# Editing an antibody Fv against a RelE/ParE family toxin

A lone cysteine sits on a helix at one edge of this binding site, among hydrophobic side chains and near a spread of lysines and arginines. It belongs to the target, a type II toxin-antitoxin system RelE/ParE family toxin from Chroococcales. All structures and binding changes described here came from computational predictions for each variant, and none was measured.

Target sequence: MTYKVRLTAKANKVYSEADPILKKKIAKCLKLLQETPKNYPQIKALKGEFAGKYRFRVGDYRVIYTVDDSQSQVIVLLIEHRNQAYRQ

Starting antibody Fv: VH: EVQLVESGGGLVQPGGSLRLSCAASGFTVSSYEMHWVRQAPGKGLEWVAYIEPGDSSISYADSVKGRFTISADTSKNTAYLQMNSLRAEDTAVYYCARANYYSSPDDPLLEGEYLAYWGQGTLVTVSS VL: DIQMTQSPSSLSASVGDRVTITCRASQSINTLLAWYQQKPGKAPKLLIYSASSLQSGVPSRFSGSRSGTDFTLTISSLQPEDFATYYCQQSWSNQWTFGQGTKVEIK

Modelled complex:
């Protein structure tokens, strides 16, 4: 099953402004989320106040997203450095 | 220097509870994935659970799911394992360990983990 | 669960021998395999990560290799301090598994 991956404006800003190496890694992550948004070593389901979300680890960054299986859609909510990713 | 010190082991009857502590020094637990691994007498290593407090991510082995709860207190730099409904087969030395991430040389997006630092373990005995 | 099958379960060898321990994964785990050494009464110690990368401070007589889902730990010239039990471990899934262990005894 192939998922349509969309980014929020906040996530897209981080992606578009990333240095070339990080941008390539995020692009590979986004392509992988189209194919297997729940089963990959860097993917973990989040708990607590982030329950219902997933994160994909990209080095020191986290790609935080939701998966809607009924619409075959992934929404990337945030792309943040791990020191900031859960500070709410 | 990274150090991990487990405590809280002891003798408990079946159906009882214990809380294990893993006091960490030389790093901040909120920044790392913390694991519990157990070893029954004369047996091999069995992974139990992890927590990464910074990511709010947790996972359990099927053998302990619903009975054990892993947590962390970042103000005390300590990880915990709350063990409820204990059974004889839970008898083991319980190790606390810190994982490190690494990137695969063949695929930089693929990352693995290993347990770089281990405590010396604390014995839990579940017996009538 | 991903099962990690180690062989042999035990072996005896002399100082200076080449020792080979194998670990087979029940599915592809790519290179996400680590090897640990454990001496009696002690916590495990990391030897090899990413199938073949030697951890800092580990003697160069230890090496790791991979062929598909088969992984090998080799000790090129066994030393008296290498008497221990060795474990493989996969980190592909969120439920980690260890192999059953291989006890190496010095003759």
């Amino acid at each position: 099953m192939t998922y349509k991956v969309r980014l929020t404006a906040k996530a897209n800003k981080v992606y578009s402004e990333a240095d070339p190496i990080l941008k390539k890694k995020i692009a590979k992550c986004l392509k992988l989320l189209q194919e297997t948004p729940k089963n990959y070593p860097q993917i973990k389901a989040l708990k607590g106040e982030f329950a219902g979300k997933y994160r994909f680890r990209v080095g020191d960054y986290r790609v935080i997203y939701t998966v809607d299986d009924s619409q075959s859609q992934v929404i990337v909510l945030l792309i943040e450095h791990r020191n900031q990713a859960y500070r709410q | 220097e990274v150090q991990l010190v487990e405590s809280g082991g002891g003798l408990v009857q079946p159906g009882g509870s214990l809380r294990l502590s893993c006091a960490a020094s030389g790093f901040t637990v909120s920044s790392y994935e913390m694991h519990w691994v157990r070893q029954a007498p004369g047996k091999g290593l069995e992974w139990v659970a992890y927590i990464e407090p910074g990511d709010s991510s947790i996972s359990y082995a099927d053998s302990v799911k619903g009975r054990f709860t892993i947590s962390a207190d970042t103000s005390k730099n300590t990880a915990y394992l709350q063990m409820n409904s204990l059974r004889a087969e839970d008898t083991a030395v319980y190790y606390c360990a810190r994982a490190n991430y690494y990137s695969s040389p063949d695929d930089p997006l693929l990352e693995g983990e290993y347990l770089a630092y281990w405590g010396q373990g604390t014995l839990v005995t579940v017996s009538s | 669960d991903i099962q990690m099958t180690q062989s042999p379960s035990s072996l005896s060898a002399s100082v200076g021998d080449r020792v080979t321990i194998t670990c087979r994964a029940s599915q592809s785990i790519n290179t996400l395999l680590a090897w640990y050494q454990q001496k009696p009464g002690k916590a495990p110690k990391l030897l090899i990560y990413s199938a073949s990368s030697l951890q800092s401070g580990v003697p160069s007589r230890f090496s790791g290799s991979r062929s598909g889902t088969d992984f090998t730990l080799t000790i090129s010239s066994l030393q008296p301090e290498d008497f221990a039990t060795y474990y493989c471990q996969q980190s592909w899934s969120n439920q980690w598994t260890f192999g059953q262990g291989t006890k190496v005894e010095i003759k």

Binder residues are marked HC (heavy chain) or LC (light chain), and unmarked residues are the target's. Numbering is sequential along each chain. Each variant was built on and compared with the baseline, the best design up to that point.

In the starting model, HC CDR-H3 reached the cysteine, C29, and the nearby F56 and R57. HC CDR-H2 faced K44, R55 and R62, while the LC touched the loop carrying Y40 and P41.

## HC P108E and LC W92F

As for HC P108E with LC W92F, the binder ended up with worse predicted binding. HC P108 in CDR-H3 had only grazed K25 and K28, while LC W92 in CDR-L3 had rested on Y40 and P41. A smaller ring might cover that loop less well, but the variant had no reliable pose, and neither edit could be singled out.

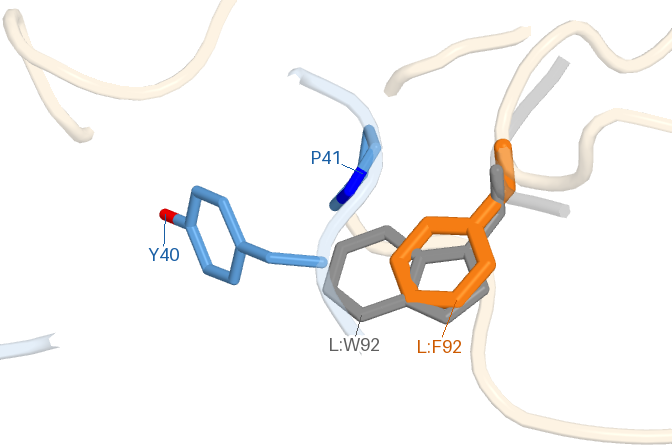
LC W92F beside target Y40 and P41, with the old side chain gray, the new one orange and target residues blue. Dashes in these pictures mark polar contacts in a single prediction; the text goes by what most predictions agree on, which may be fewer bonds.

## HC G54F/E111Q

Consider HC G54F/E111Q, which made predicted binding far worse. HC E111 had formed a salt bridge with R57, packed against Q42 and hydrogen-bonded to the G59 backbone. Glutamine removed its charge, while phenylalanine added bulk to CDR-H2 near Y86. Either could have mattered, and no dependable pose emerged.

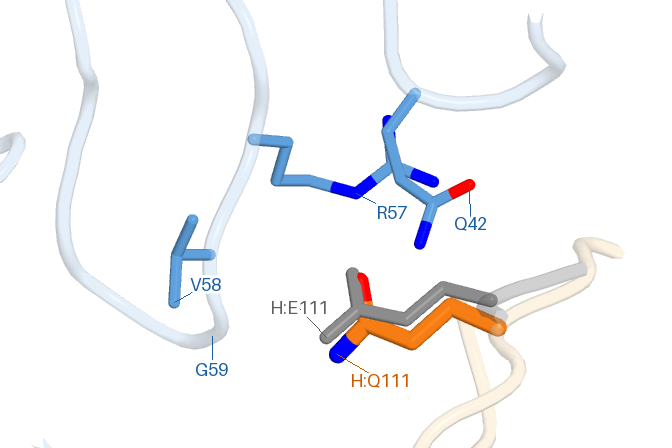
HC E111Q, overlaid on the earlier pose, with target Q42, R57, V58 and G59.

## HC G54I/D55G

Think of HC G54I/D55G as a downgrade to predicted binding. HC D55 had paired with R55 and R62 and hydrogen-bonded to Y86, none of which a glycine could do through a side chain. The variant's placement was uncertain, and isoleucine may also have strained the loop.

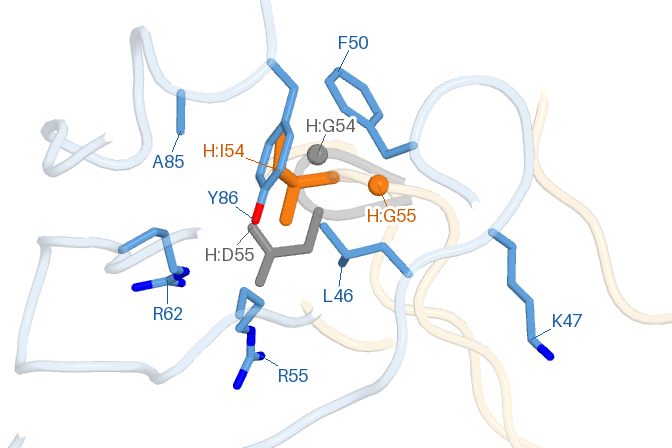
HC G54I/D55G, overlaid on the earlier pose, near target R55, R62 and Y86.

## HC Y101M/E113V

HC Y101M/E113V, applied to this binder, yielded a far looser binder in the prediction. In CDR-H3, HC Y101 had lain against R57 and HC E113 had paired with K44. Losing both a ring and an acid plausibly suited this basic surface poorly, though no trustworthy pose could confirm it.

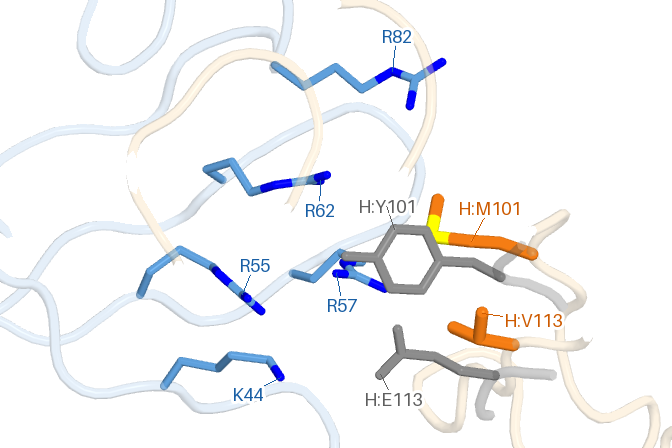
HC Y101M/E113V near target K44, R55 and R57.

## HC I58V/L109M

With HC I58V/L109M, the binder was predicted to hold the target far less firmly. HC I58 had merely brushed K47, whereas HC L109 had nestled against K28, C29 and F56. Both edits were chemically mild, and without a reliable pose the size of the loss went unexplained.

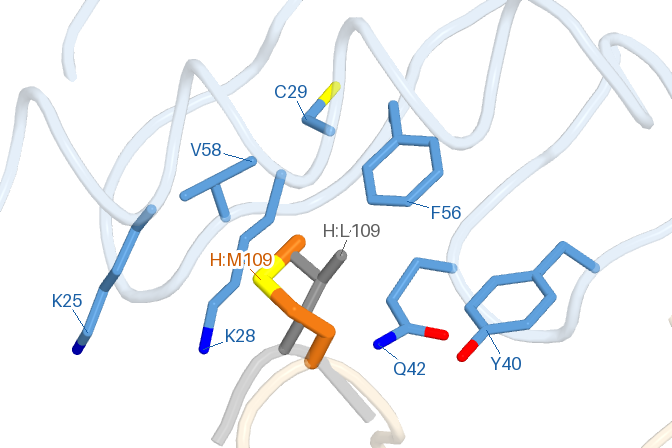
HC L109M near target K28, C29 and F56.

## HC S31R/E52D

As for HC S31R/E52D, predicted binding ended up about the same, and the baseline stayed. HC R31 in CDR-H1 kept the backbone hydrogen bond to R82. The shorter HC D52 traded R55 for R62 and R82, while HC E33 picked up R55 and HC E113 moved from K44 to R57. The salt bridges seemed to reshuffle without net benefit.

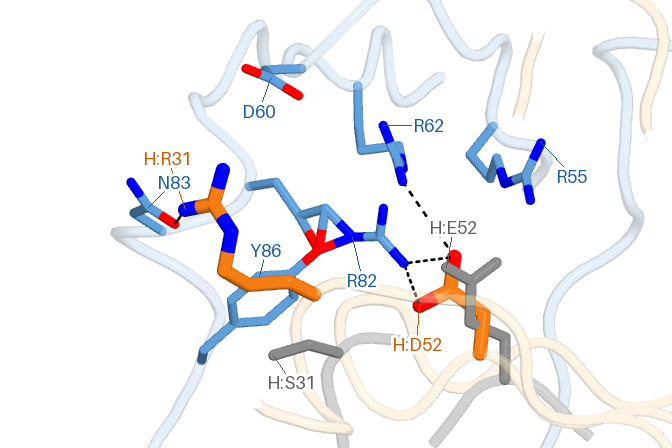
HC S31R/E52D near target R55, R62 and R82.

## HC S57I/E113D

Consider HC S57I/E113D, which improved predicted binding and became the baseline. HC S57 in CDR-H2 had touched K44, and isoleucine extended that packing to L46, probably burying more nonpolar surface. HC D113 paired with R57 instead of K44, and HC Y101 gained contacts with G59 and D60. Either edit could have supplied the gain.

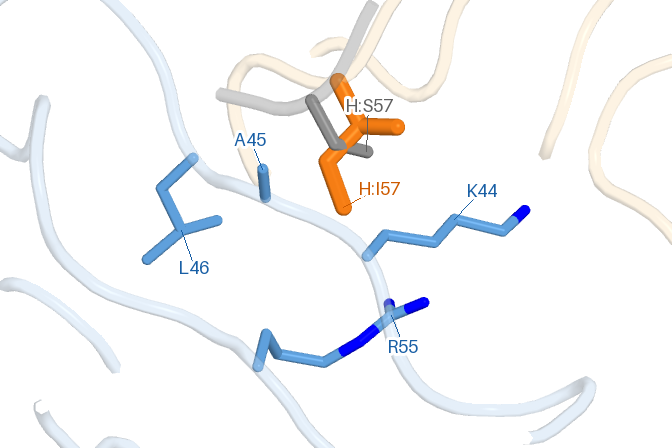
HC S57I beside target K44, A45, L46 and R55.

## HC I58E/L109R

Think of HC I58E/L109R as a large downgrade to predicted binding. HC I58 had no lasting contact, while HC L109 had sat against K28, C29 and F56. Arginine brought positive charge to a hydrophobic patch edged by lysines, a likely mismatch, although the pair gave no dependable pose.

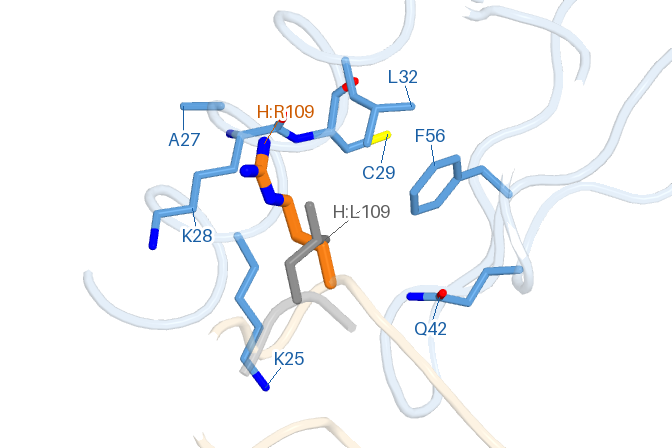
HC L109R, overlaid on the earlier pose, near target K25, K28, C29 and F56.

## HC S31D/N100T

HC S31D/N100T, applied to this binder, yielded a tighter predicted binder, and both edits were kept. HC S31 had reached R82 through a backbone hydrogen bond, whereas aspartate packed against it and formed a salt bridge. HC position 100 made no steady contact before or after. The new charge pair was the likelier cause, though threonine could have helped shape CDR-H3.

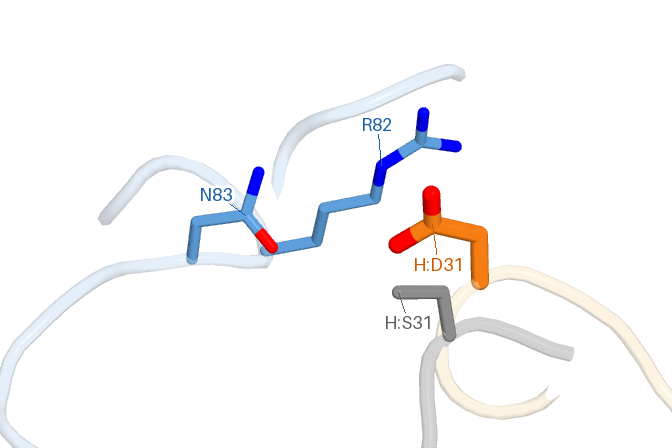
HC S31D beside target R82 and N83.

## HC E111D

With HC E111D, the modelled binder held the target less firmly. Aspartate kept the backbone hydrogen bond to Q42 but lost the packing there, the R57 salt bridge and the bond to the G59 backbone. Since the charge was unchanged, this single edit suggested that the position needed glutamate's extra reach.

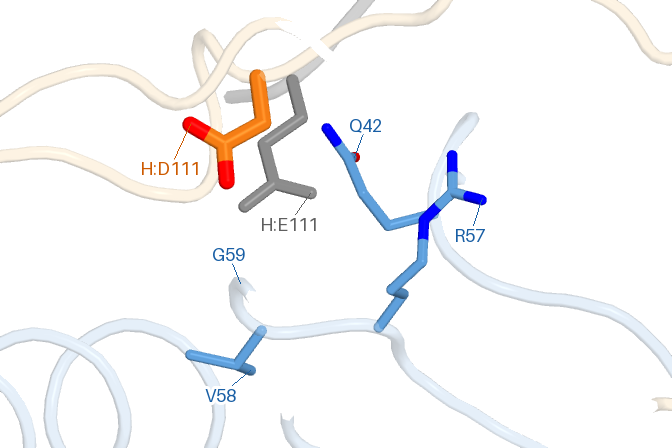
HC E111D with target Q42, R57, V58 and G59.

## HC D55Y and LC N94W

As for HC D55Y with LC N94W, predicted binding ended up far worse. Tyrosine gave up the salt bridges to R55 and R62, instead packing on R62, I64 and A85 and hydrogen-bonding to E80. LC W94 leaned on K44, which the asparagine had by then only skimmed, and HC Y50 lost its hydrogen bond to that lysine. Added packing apparently could not replace the lost polar contacts.

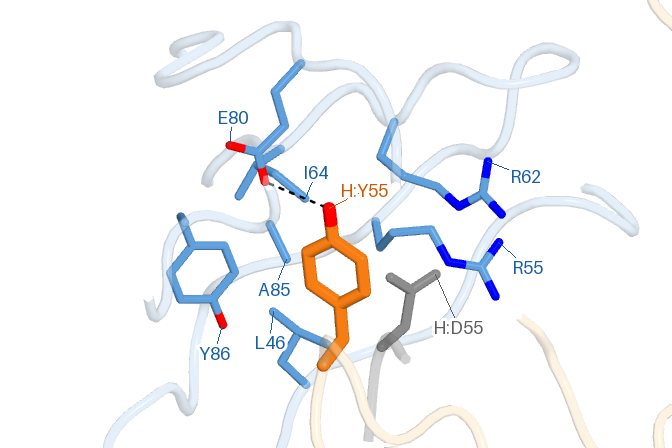
HC D55Y among target R55, R62, I64, E80, A85 and Y86.

## HC P108E

Consider HC P108E, which improved predicted binding and was carried forward. Where proline had hardly touched the helix, glutamate packed against K24 and formed salt bridges with K24 and K28, complementing their charge. This cast suspicion on LC W92F for the first variant's loss, although the baseline had changed since then.

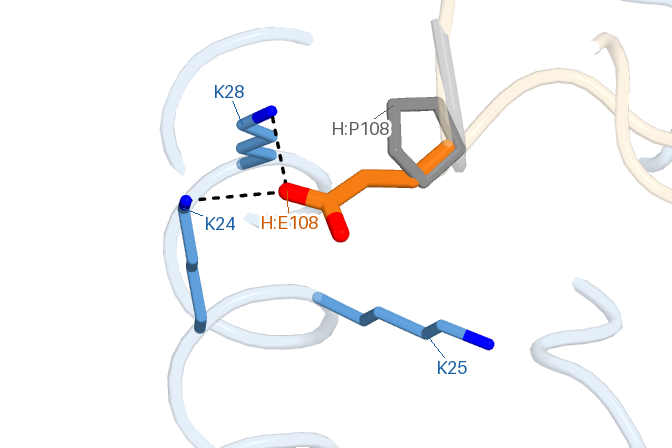
HC P108E facing target K24, K25 and K28.

## HC D55Y/L110F

Think of HC D55Y/L110F as a large downgrade to predicted binding. HC F110 packed on Y40 and P41 just as leucine had. HC Y55 again abandoned the R55 and R62 salt bridges, and HC D31 lost its pairing with R82. Two large losses sharing HC D55Y implicated that edit, without isolating it.

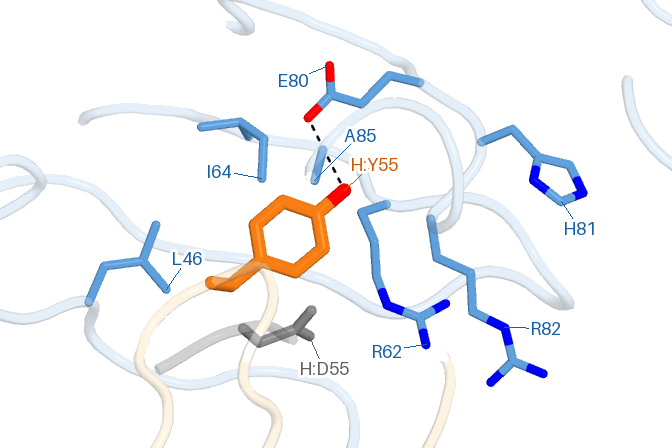
HC D55Y near target R62, I64, E80 and A85.

## HC Y101W/L109F

HC Y101W/L109F, applied to this binder, yielded a tighter predicted binder that became the baseline. HC W101 kept the tyrosine's packing on R57 and G59. HC F109 retained the leucine's contacts with K28, C29, F56 and the backbone bond to Q42, and also reached K25, L32 and Y40. The ring seemed to fill this patch more completely, though tryptophan may have shared the credit.

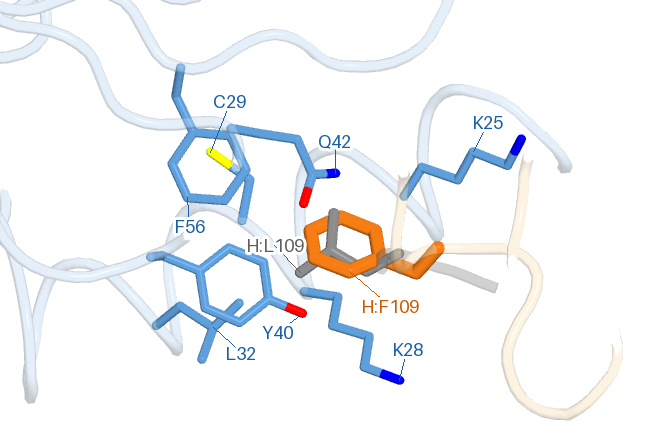
HC L109F among target K25, K28, C29, L32, Y40, Q42 and F56.

## HC D113F and LC N94L

With HC D113F and LC N94L, the binder was predicted to hold the target far less firmly. HC D113 lost its salt bridge to R57, and neither new side chain found a steady partner. HC E33 and HC Y50 also lost their polar bonds to K44. As with the earlier valine, replacing the acid at HC 113 with a hydrophobic residue may have been costly.

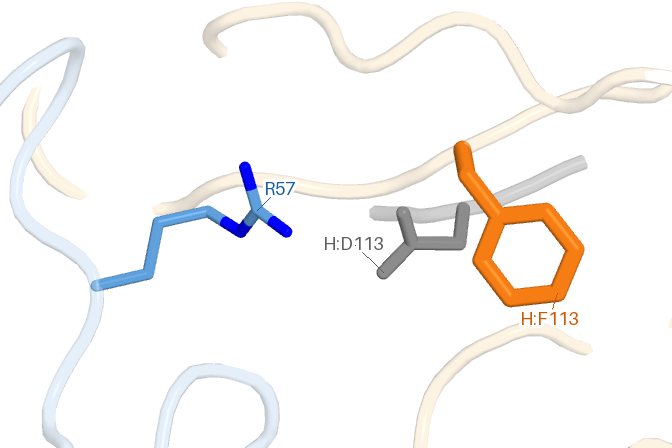
HC D113F near target R57.

## HC G54M/F109E

As for HC G54M/F109E, predicted binding ended up far worse, with no reliable pose. Glutamate replaced the ring that had covered C29, L32 and F56, and burying a charge there was probably unfavorable despite the nearby lysines. Methionine at the CDR-H2 glycine near Y86 may have added to the loss.

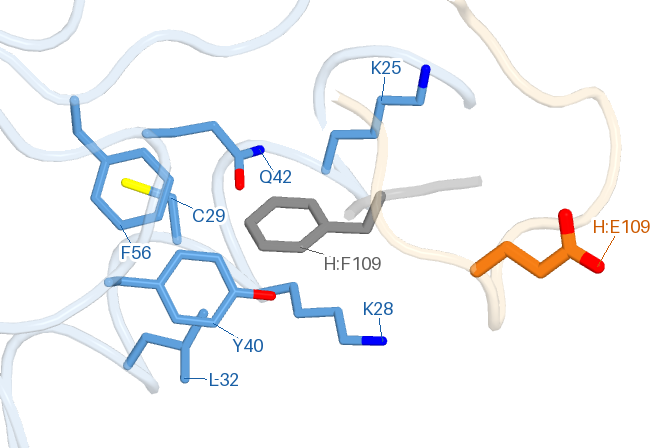
HC F109E, overlaid on the earlier pose, near target C29, L32, Y40 and F56.

## HC D55N/F109L

Consider HC D55N/F109L, which worsened predicted binding. HC N55 stayed against Y86 and hydrogen-bonded to it but, being neutral, lost the salt bridges to R55 and R62. HC L109 no longer reached K25, L32 or Y40. Both losses plausibly contributed.

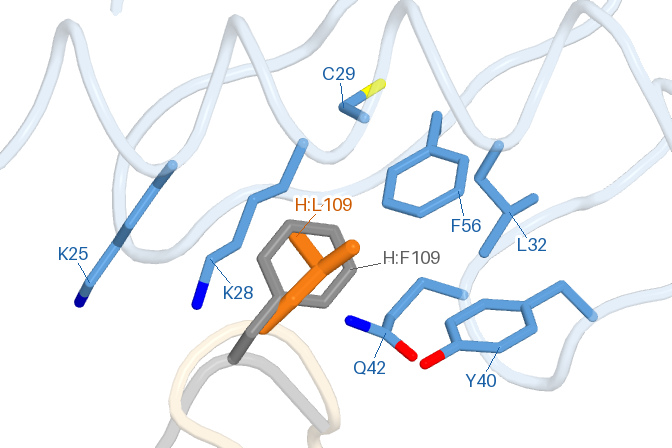
HC F109L with target K25, K28, C29, L32, Y40 and F56.

## HC S56Y/F109S

Think of HC S56Y/F109S as a large downgrade to predicted binding. HC S56 had shared a backbone hydrogen bond with K47, which tyrosine could in principle keep. Serine at HC 109 was probably too small and polar to cover the patch around C29, but the pose was too uncertain to settle the cause.

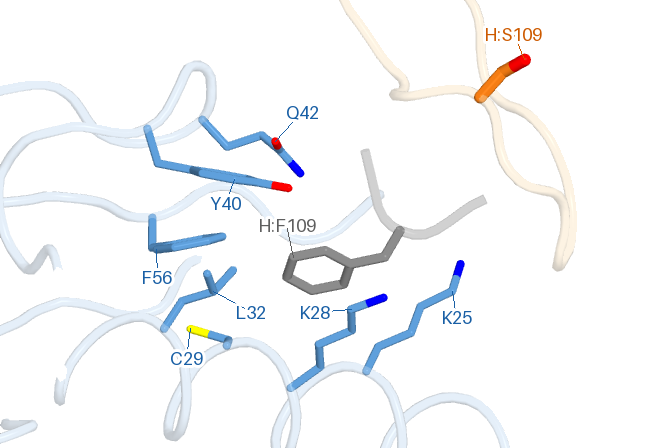
HC F109S, overlaid on the earlier pose, near target C29, L32, Y40 and F56.

## The final design

The best design carried HC S31D/S57I/N100T/Y101W/P108E/L109F/E113D with an unchanged LC, and it was predicted to bind far better than the start. In its confidently modelled interface, HC E108 lay against K25 and the neighboring HC D107 paired with K28, so individual salt bridges along that helix appeared changeable.

Final sequence: VH: EVQLVESGGGLVQPGGSLRLSCAASGFTVSDYEMHWVRQAPGKGLEWVAYIEPGDSIISYADSVKGRFTISADTSKNTAYLQMNSLRAEDTAVYYCARATWYSSPDDEFLEGDYLAYWGQGTLVTVSS VL: DIQMTQSPSSLSASVGDRVTITCRASQSINTLLAWYQQKPGKAPKLLIYSASSLQSGVPSRFSGSRSGTDFTLTISSLQPEDFATYYCQQSWSNQWTFGQGTKVEIK

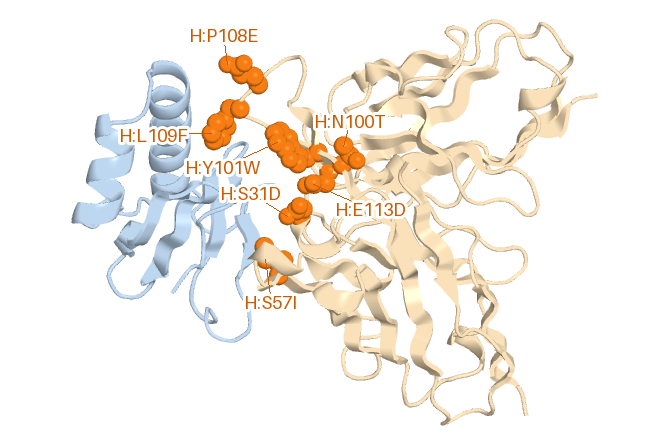
The final complex, with the target pale blue, the binder pale orange and side chains that differ from the start as orange spheres.

## What this target wants from a binder

The predictions favored acids facing the target's basic residues: HC D31 at R82, HC E33 at K44, HC E52 at R55, HC D55 at R55 and R62, and HC E111 and HC D113 at R57. An acid at HC 108 suited the helix lysines, and HC 111 did best with the full length of glutamate.

They also favored well-fitted nonpolar side chains: phenylalanine at HC 109 against C29, L32, Y40 and F56, isoleucine at HC 57 beside L46, and an aromatic ring at HC 101 over R57. HC L110 and LC W92 covered Y40 and P41.

The predictions disfavored removing the charge at HC 55, 111 or 113, placing charged or small polar residues at HC 109, and enlarging HC G54. Those warnings came from paired edits, so each is less certain than the single-edit evidence for glutamate at HC 108 and HC 111.